The target is an HNH endonuclease from Enterobacterales.

Target sequence: MINQHFLHECFEYSNGALIWKERPAHHFKSKRGFNSFNTQFAGKIAGRCNCRGYWQVGLSGHRLLNHRVIWMMFHGDIPQNYEIDHVNHVKGDNRIENLRLVTHMENGKNQSAGKNNKSGFNGVLKSKEGNRWRAFISVNRKKIHLGSFLTKQAAIQARKSAEIKYGYHANHGGLA

Starting minibinder: MDEFERLFEEIFASGDTGEMIFYIVELYIELLIEGNEELEERLLRILRRLARKKITEKEAIEELKEVRKELEKIINQ

Predicted complex (target, then binder):
Amino acid sequence: MINQHFLHECFEYSNGALIWKERPAHHFKSKRGFNSFNTQFAGKIAGRCNCRGYWQVGLSGHRLLNHRVIWMMFHGDIPQNYEIDHVNHVKGDNRIENLRLVTHMENGKNQSAGKNNKSGFNGVLKSKEGNRWRAFISVNRKKIHLGSFLTKQAAIQARKSAEIKYGYHANHGGLA
Amino acid sequence: MDEFERLFEEIFASGDTGEMIFYIVELYIELLIEGNEELEERLLRILRRLARKKITEKEAIEELKEVRKELEKIINQ
């Protein structure tokens, strides 16, 4: 039910903030509720900063993170086991240019520096037959298979392209 | 100024109540969406008692959770 269209019915985005819009009458079961909400909340900041420094807003019985809502307004659904990261590491800075899609299991300090594999490169493995190279990118408990390649270099390129797509940084939580 | 808005400002002018903010605002908006005036009035009574210091924040949170349980029963019927 909470999709990109619905989010644009509820919110306007302004420089990292969510602003309640005038919401349409079909969001409400009564005219009183419709009028009360739009009188009291339309045009006002949506959400509040929690004790951990993140902004949260309630919508449709769910407690949502503002930066996830903002991302979804611009880019659509967030895939399972992905999260939205703040590039500058400032939790309250929810400007869209400061947000990046990243994998939960390989984001920042979750990347194992000592993870050994025969390729010497994360997510690139030589095939069982030894004549091909496979590339993966791990997201949560599941691997996304990026392809099977005749050369190590091709598998590395596929992995690097996926790192860009899924928002990995060279230094994973690096230079902030 | 609406009664909810006045009570909200009164309660939160005095300090950090981060968790309670989510219960109060989130619940109030959902009650407006559902259009349940009885539960809305229950919420307002909790807020009046909290603003007047007749109940503690912990007591208010527990009462707000009961209002939310009742709302969820209505929605899930």

All structures and outcomes here are computed predictions, with no binding measurements behind them.

## Round 1

Replacing three residues of the starting design, F8K, Y28F and E34L, lowers predicted affinity. Phe28 still rests against target Gln40 and Phe41, but lacks the hydroxyl and the hydrogen bond to Gln40. Leu34 gives up a salt bridge to target Lys29, while position 8 has little contact to lose. The missing polar links are a likely cause, and the starting design remains the reference.

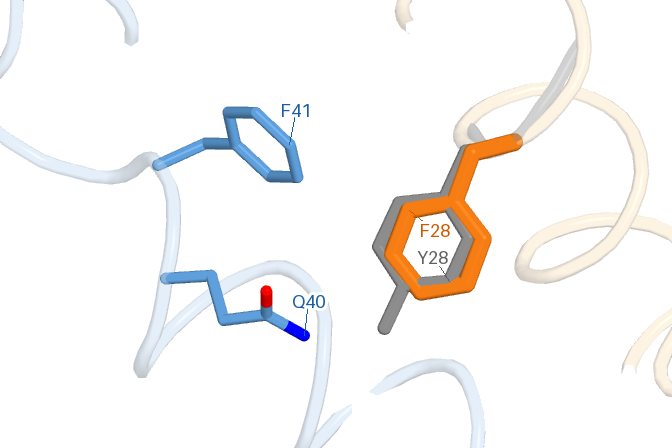
Y28F beside target Gln40 and Phe41, with the old side chain gray, the new one orange and target residues blue. The close-ups each come from a single predicted structure, whose polar contacts are dashed; the text follows the consensus of the predictions, so the two can differ.

## Round 2

With F8S and Y28I, predicted affinity is much lower. Ile28 reaches target Phe41 but loses Gln40, which Ser8 only grazes. In the binder's first helix, Asp2 and Phe4 also lose their packing, suggesting that the two aromatic side chains help hold this region in place.

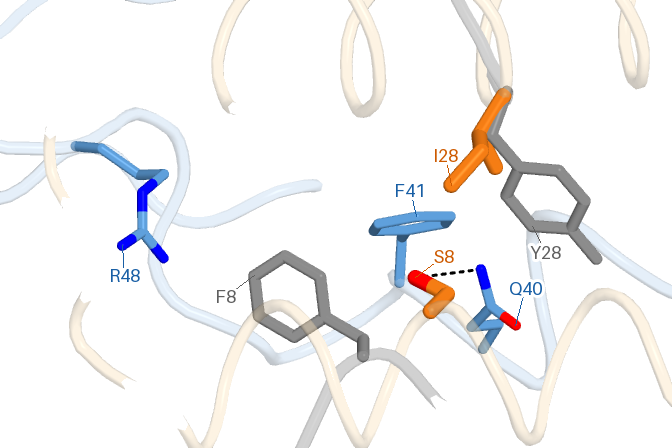
Y28I and F8S with target Gln40, Phe41 and Arg48.

## Round 3

D2G, F4Y and I33A give a much lower predicted affinity. Positions 2 and 4 let go of target Gln40 and Phe41. Ala33 keeps its backbone hydrogen bond with target Lys29, but appears too short to cover target Phe28. The binder shifts, and new salt bridges elsewhere do not compensate.

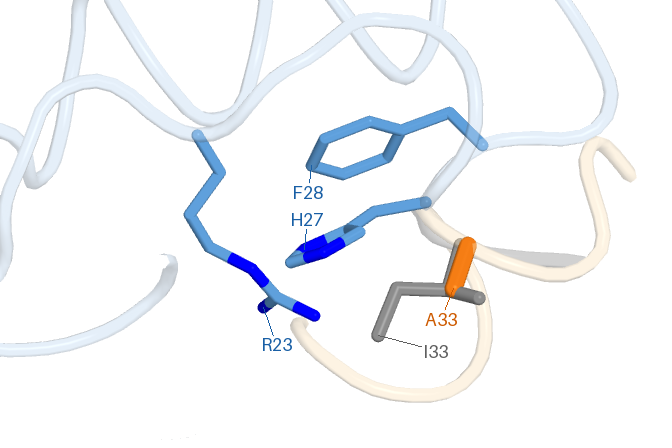
I33A near target Arg23, His27 and Phe28.

## Round 4

D2E and A51Q raise predicted affinity. Where Asp2 only leans on target Gln40, the longer Glu2 packs against and hydrogen-bonds to both Ser36 and Gln40 of the target. Position 51, in the third helix, makes no lasting contact before or after, so the added reach at position 2 is the likelier explanation, though it is not tested alone. Both replacements enter the reference.

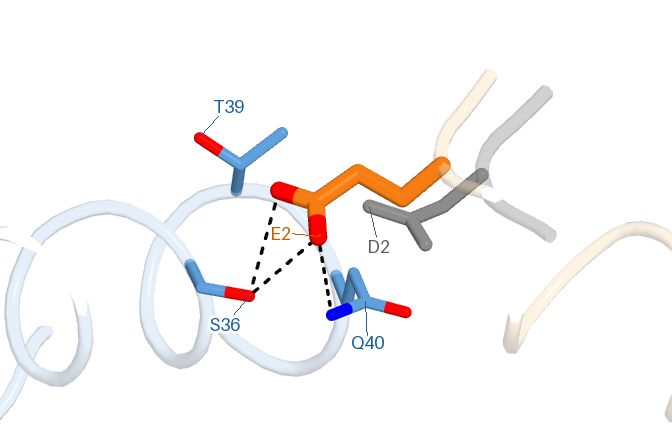
D2E beside target Ser36, Thr39 and Gln40.

## Round 5

After E5Q, Y23D and E40F, predicted affinity is far lower. Removing the acids at positions 5 and 40 breaks salt bridges to target Lys44 and Arg32. Asp23 gains one with target Arg63, but binder Arg68 now lies near that same positive charge, and binder Glu2 loses part of its hold. The losses seem to outweigh the new pairing.

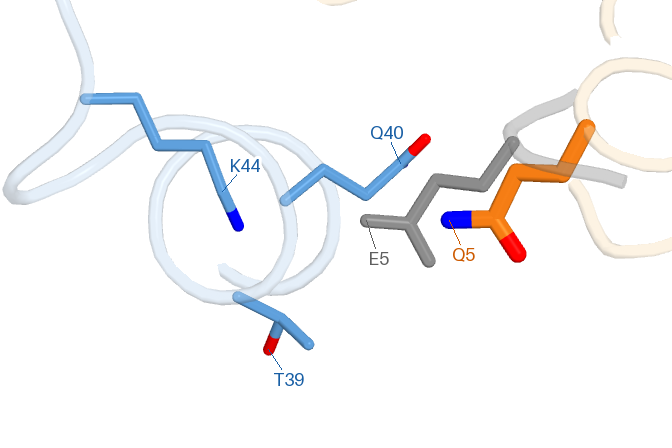
E5Q with target Thr39, Gln40 and Lys44.

## Round 6

The pair E2D and E37I lowers predicted affinity. Returning to Asp2 removes the hydrogen bonds to target Ser36 and Gln40, consistent with round 4. Ile37 also forfeits a salt bridge from the third helix to target Arg32, so either replacement could be responsible.

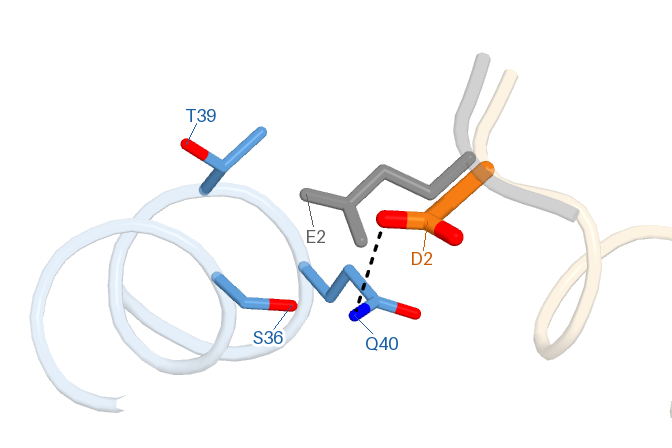
E2D beside target Ser36, Thr39 and Gln40.

## Round 7

I21V, E26D and Y28V leave predicted affinity much lower. Each shortens a side chain on the second helix. Val21 scarcely reaches target Arg48, Asp26 loses the salt bridge to target Arg63, and Val28 keeps target Phe41 but not Gln40. Withdrawing from several patches at once probably accounts for the large drop.

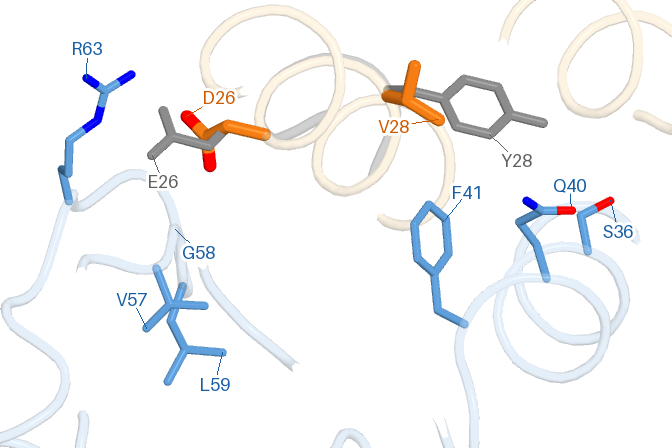
E26D and Y28V with target Gln40, Phe41, Gly58 and Arg63.

## Round 8

With E2D, V25G and L32K, predicted affinity is far lower. The variant cannot be placed reliably on the target, so its contacts are unknown. In the reference, Leu32 nestles against target Gly33, Ser36 and Phe37, where a charged lysine may fit poorly. Glycine at position 25 could also destabilize the binder's second helix.

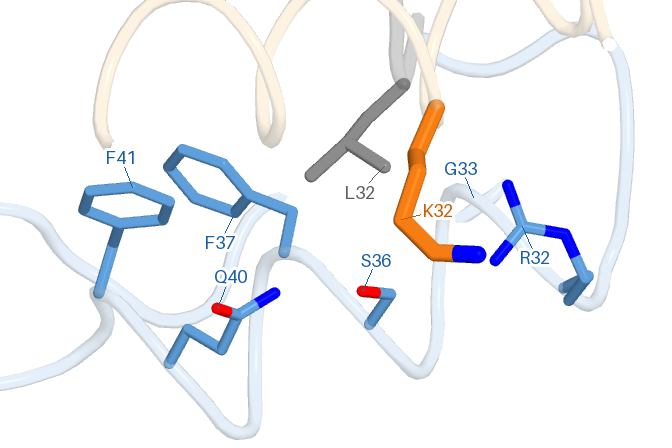
L32K, with the variant laid onto the earlier design's pose, near target Gly33, Ser36 and Phe37.

## Round 9

F22Y, L32F and I33V also yield a much lower predicted affinity. Again, no dependable binding arrangement emerges. In the reference, Phe22 lies against target Arg48, Gln56 and Arg63, while Leu32 and Ile33 meet target Phe37 and Phe28, respectively. These fairly conservative replacements may upset a close fit, but there are no new contacts to confirm it.

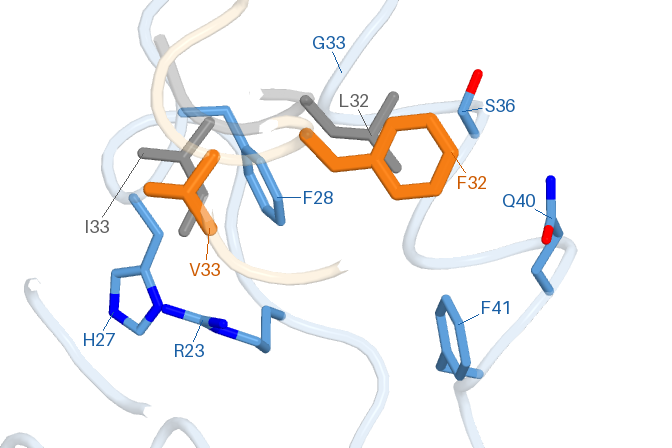
L32F and I33V near target Phe28, Gly33, Ser36 and Phe41.

## Round 10

Combining F4M and L32M makes predicted affinity much lower. Met32 keeps leucine's partners and adds target Phe41, while Met4 loses only marginal contact. The binder moves, however, breaking the salt bridge from its Glu5 to target Lys44 and some contacts of its Glu2. Branched leucine may seat the helix better than flexible methionine, though the local contacts do not explain the drop.

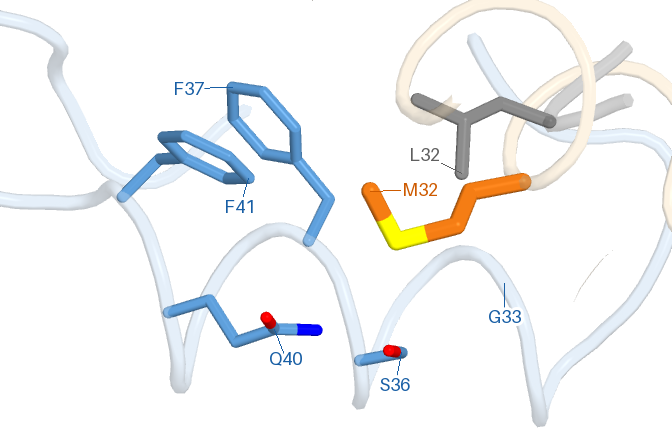
L32M, with the old binder laid onto the new pose, against target Gly33, Ser36, Phe37 and Phe41.

## Round 11

E26D, I29R and E37R leave predicted affinity essentially unchanged. Arg29 meets target Trp20, Phe37 and Phe41 as isoleucine does, plausibly because its long chain and flat cationic tip suit aromatic rings. Asp26 loses the salt bridge to target Arg63, and Arg37 packs against target Arg32 despite their like charges. The contacts do not show why this is tolerated. None of the three is carried forward.

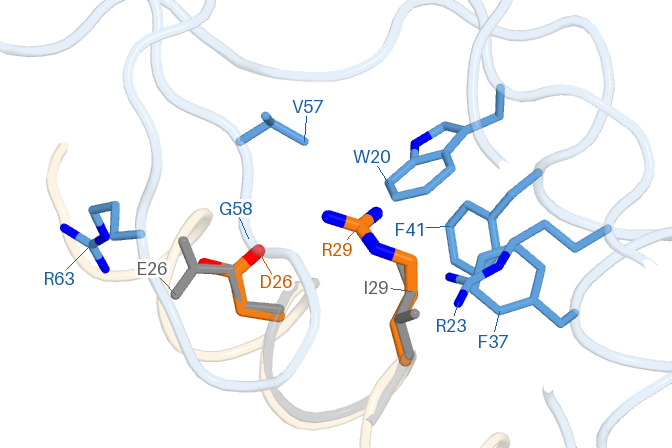
I29R and E26D with target Trp20, Phe37, Phe41, Gly58 and Arg63.

## Round 12

With E3M, V25T and D41 in place of glutamate (E41D), predicted affinity is higher. Each position goes from little or no contact to a definite one: Met3 lies against target Gly61, Thr25 against target Phe41, and Asp41 forms a salt bridge with target Arg32.

Binder Glu10 and Asp16 also pair with target Arg63 and Arg48, while binder Glu2 and Glu5 lose contacts. Better matching of the target's arginines may contribute, but no single replacement can be credited. All three join the reference.

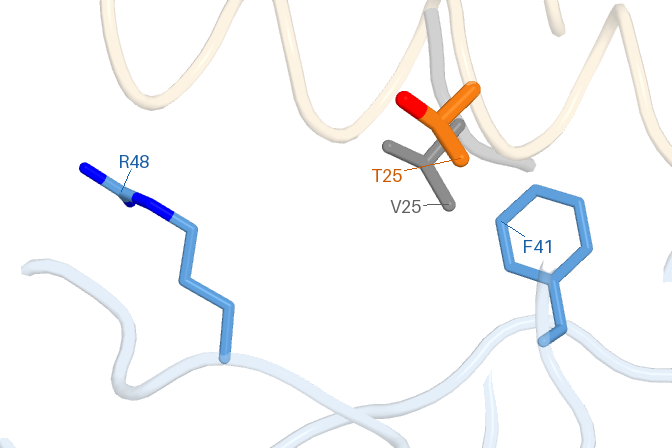
V25T with target Phe41 and Arg48.

## Round 13

E26H and Y28N lower predicted affinity relative to the new reference. His26 keeps contact with target Gly58, adding a hydrogen bond to its backbone and packing on neighbouring Val57. Asn28 retains the hydrogen bond to target Gln40 but loses the ring's packing against Gln40 and Phe41. Together with round 1, this suggests that tyrosine is useful for both its ring and its hydroxyl, although the salt bridges from binder Glu10 and Asp16 also disappear.

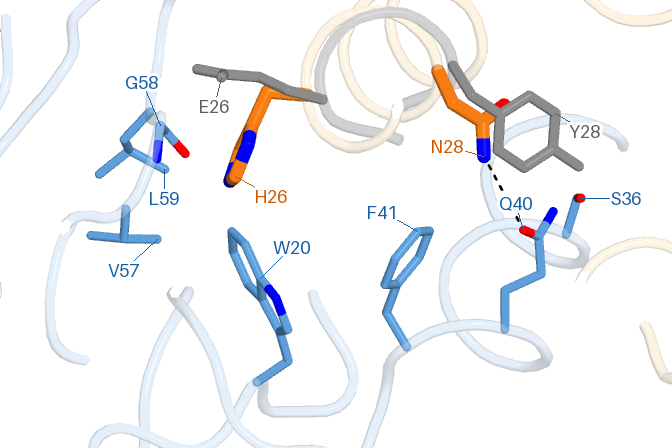
E26H and Y28N with target Gln40, Phe41, Val57 and Gly58.

## Round 14

R6H, I33Y and E34Q bring a far lower predicted affinity. His6 loses arginine's hydrogen bond to the backbone of target Gly61, and Gln34 trades a salt bridge with target Lys29 for a hydrogen bond. Tyr33 keeps isoleucine's partners and adds target Arg23 and Ser60, but the binder is displaced, perhaps to accommodate the larger ring.

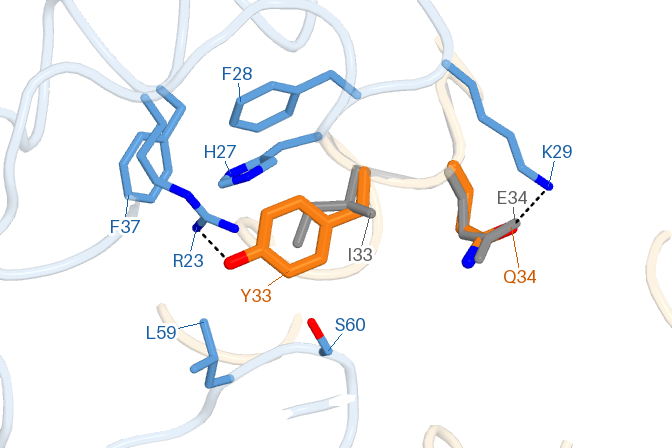
I33Y and E34Q, with the old binder laid onto the new pose, near target Arg23, Phe28, Lys29 and Ser60.

## Round 15

For E10D, E26Y and E30K, predicted affinity is much lower. The shorter Asp10 no longer pairs with target Arg63. Lys30 loses the hydrogen bond to the backbone of target Gly61, which Tyr26 now engages as the binder repositions. Losing negative charge beside an arginine-rich surface probably adds to the cost.

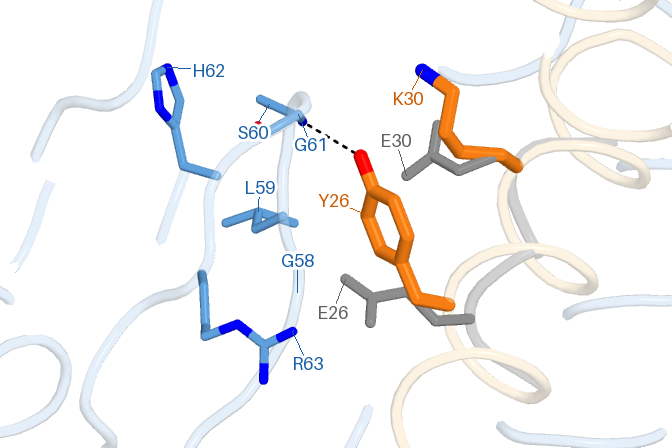
E26Y and E30K near target Gly58, Gly61 and Arg63.

## The resulting design

The best design overall is the reference from round 12, which carries D2E, E3M, V25T, E41D and A51Q and has a confidently predicted interface.

Final sequence: MEMFERLFEEIFASGDTGEMIFYITELYIELLIEGNEELEDRLLRILRRLQRKKITEKEAIEELKEVRKELEKIINQ

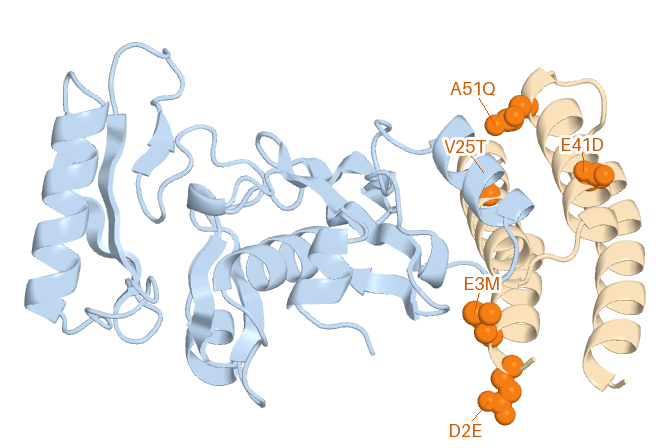
The whole final complex, with the target pale blue, the binder pale orange and side chains that differ from the start as orange spheres.

## What the target favors

The predictions favor an interface built around the binder's second helix. Tyr28 offers a ring and a hydrogen bond to the target's Gln40 and Phe41 patch, with Thr25 alongside. Medium-sized, branched hydrophobic residues suit positions 32 and 33, facing target Phe37 and Phe28, while Phe22 covers target Gly47, Arg48 and Gln56. Position 29 packs against target aromatics, and appears to tolerate arginine as well as isoleucine.

Around this core, the predictions favor acids opposite the target's basic residues: Glu10 for Arg63, Asp16 for Arg48, Glu34 for Lys29, and Glu37, Glu40 and Asp41 for Arg32, though Glu37 appears replaceable. Binder Arg6 and Glu30 supply hydrogen bonds to the backbone of target Gly61, with Met3 packed beside it.

Because every round combines replacements, these preferences are inferences. The predictions argue against replacing Tyr28, reshaping Leu32 or Ile33, and removing several acids together, even when new contacts appear in exchange.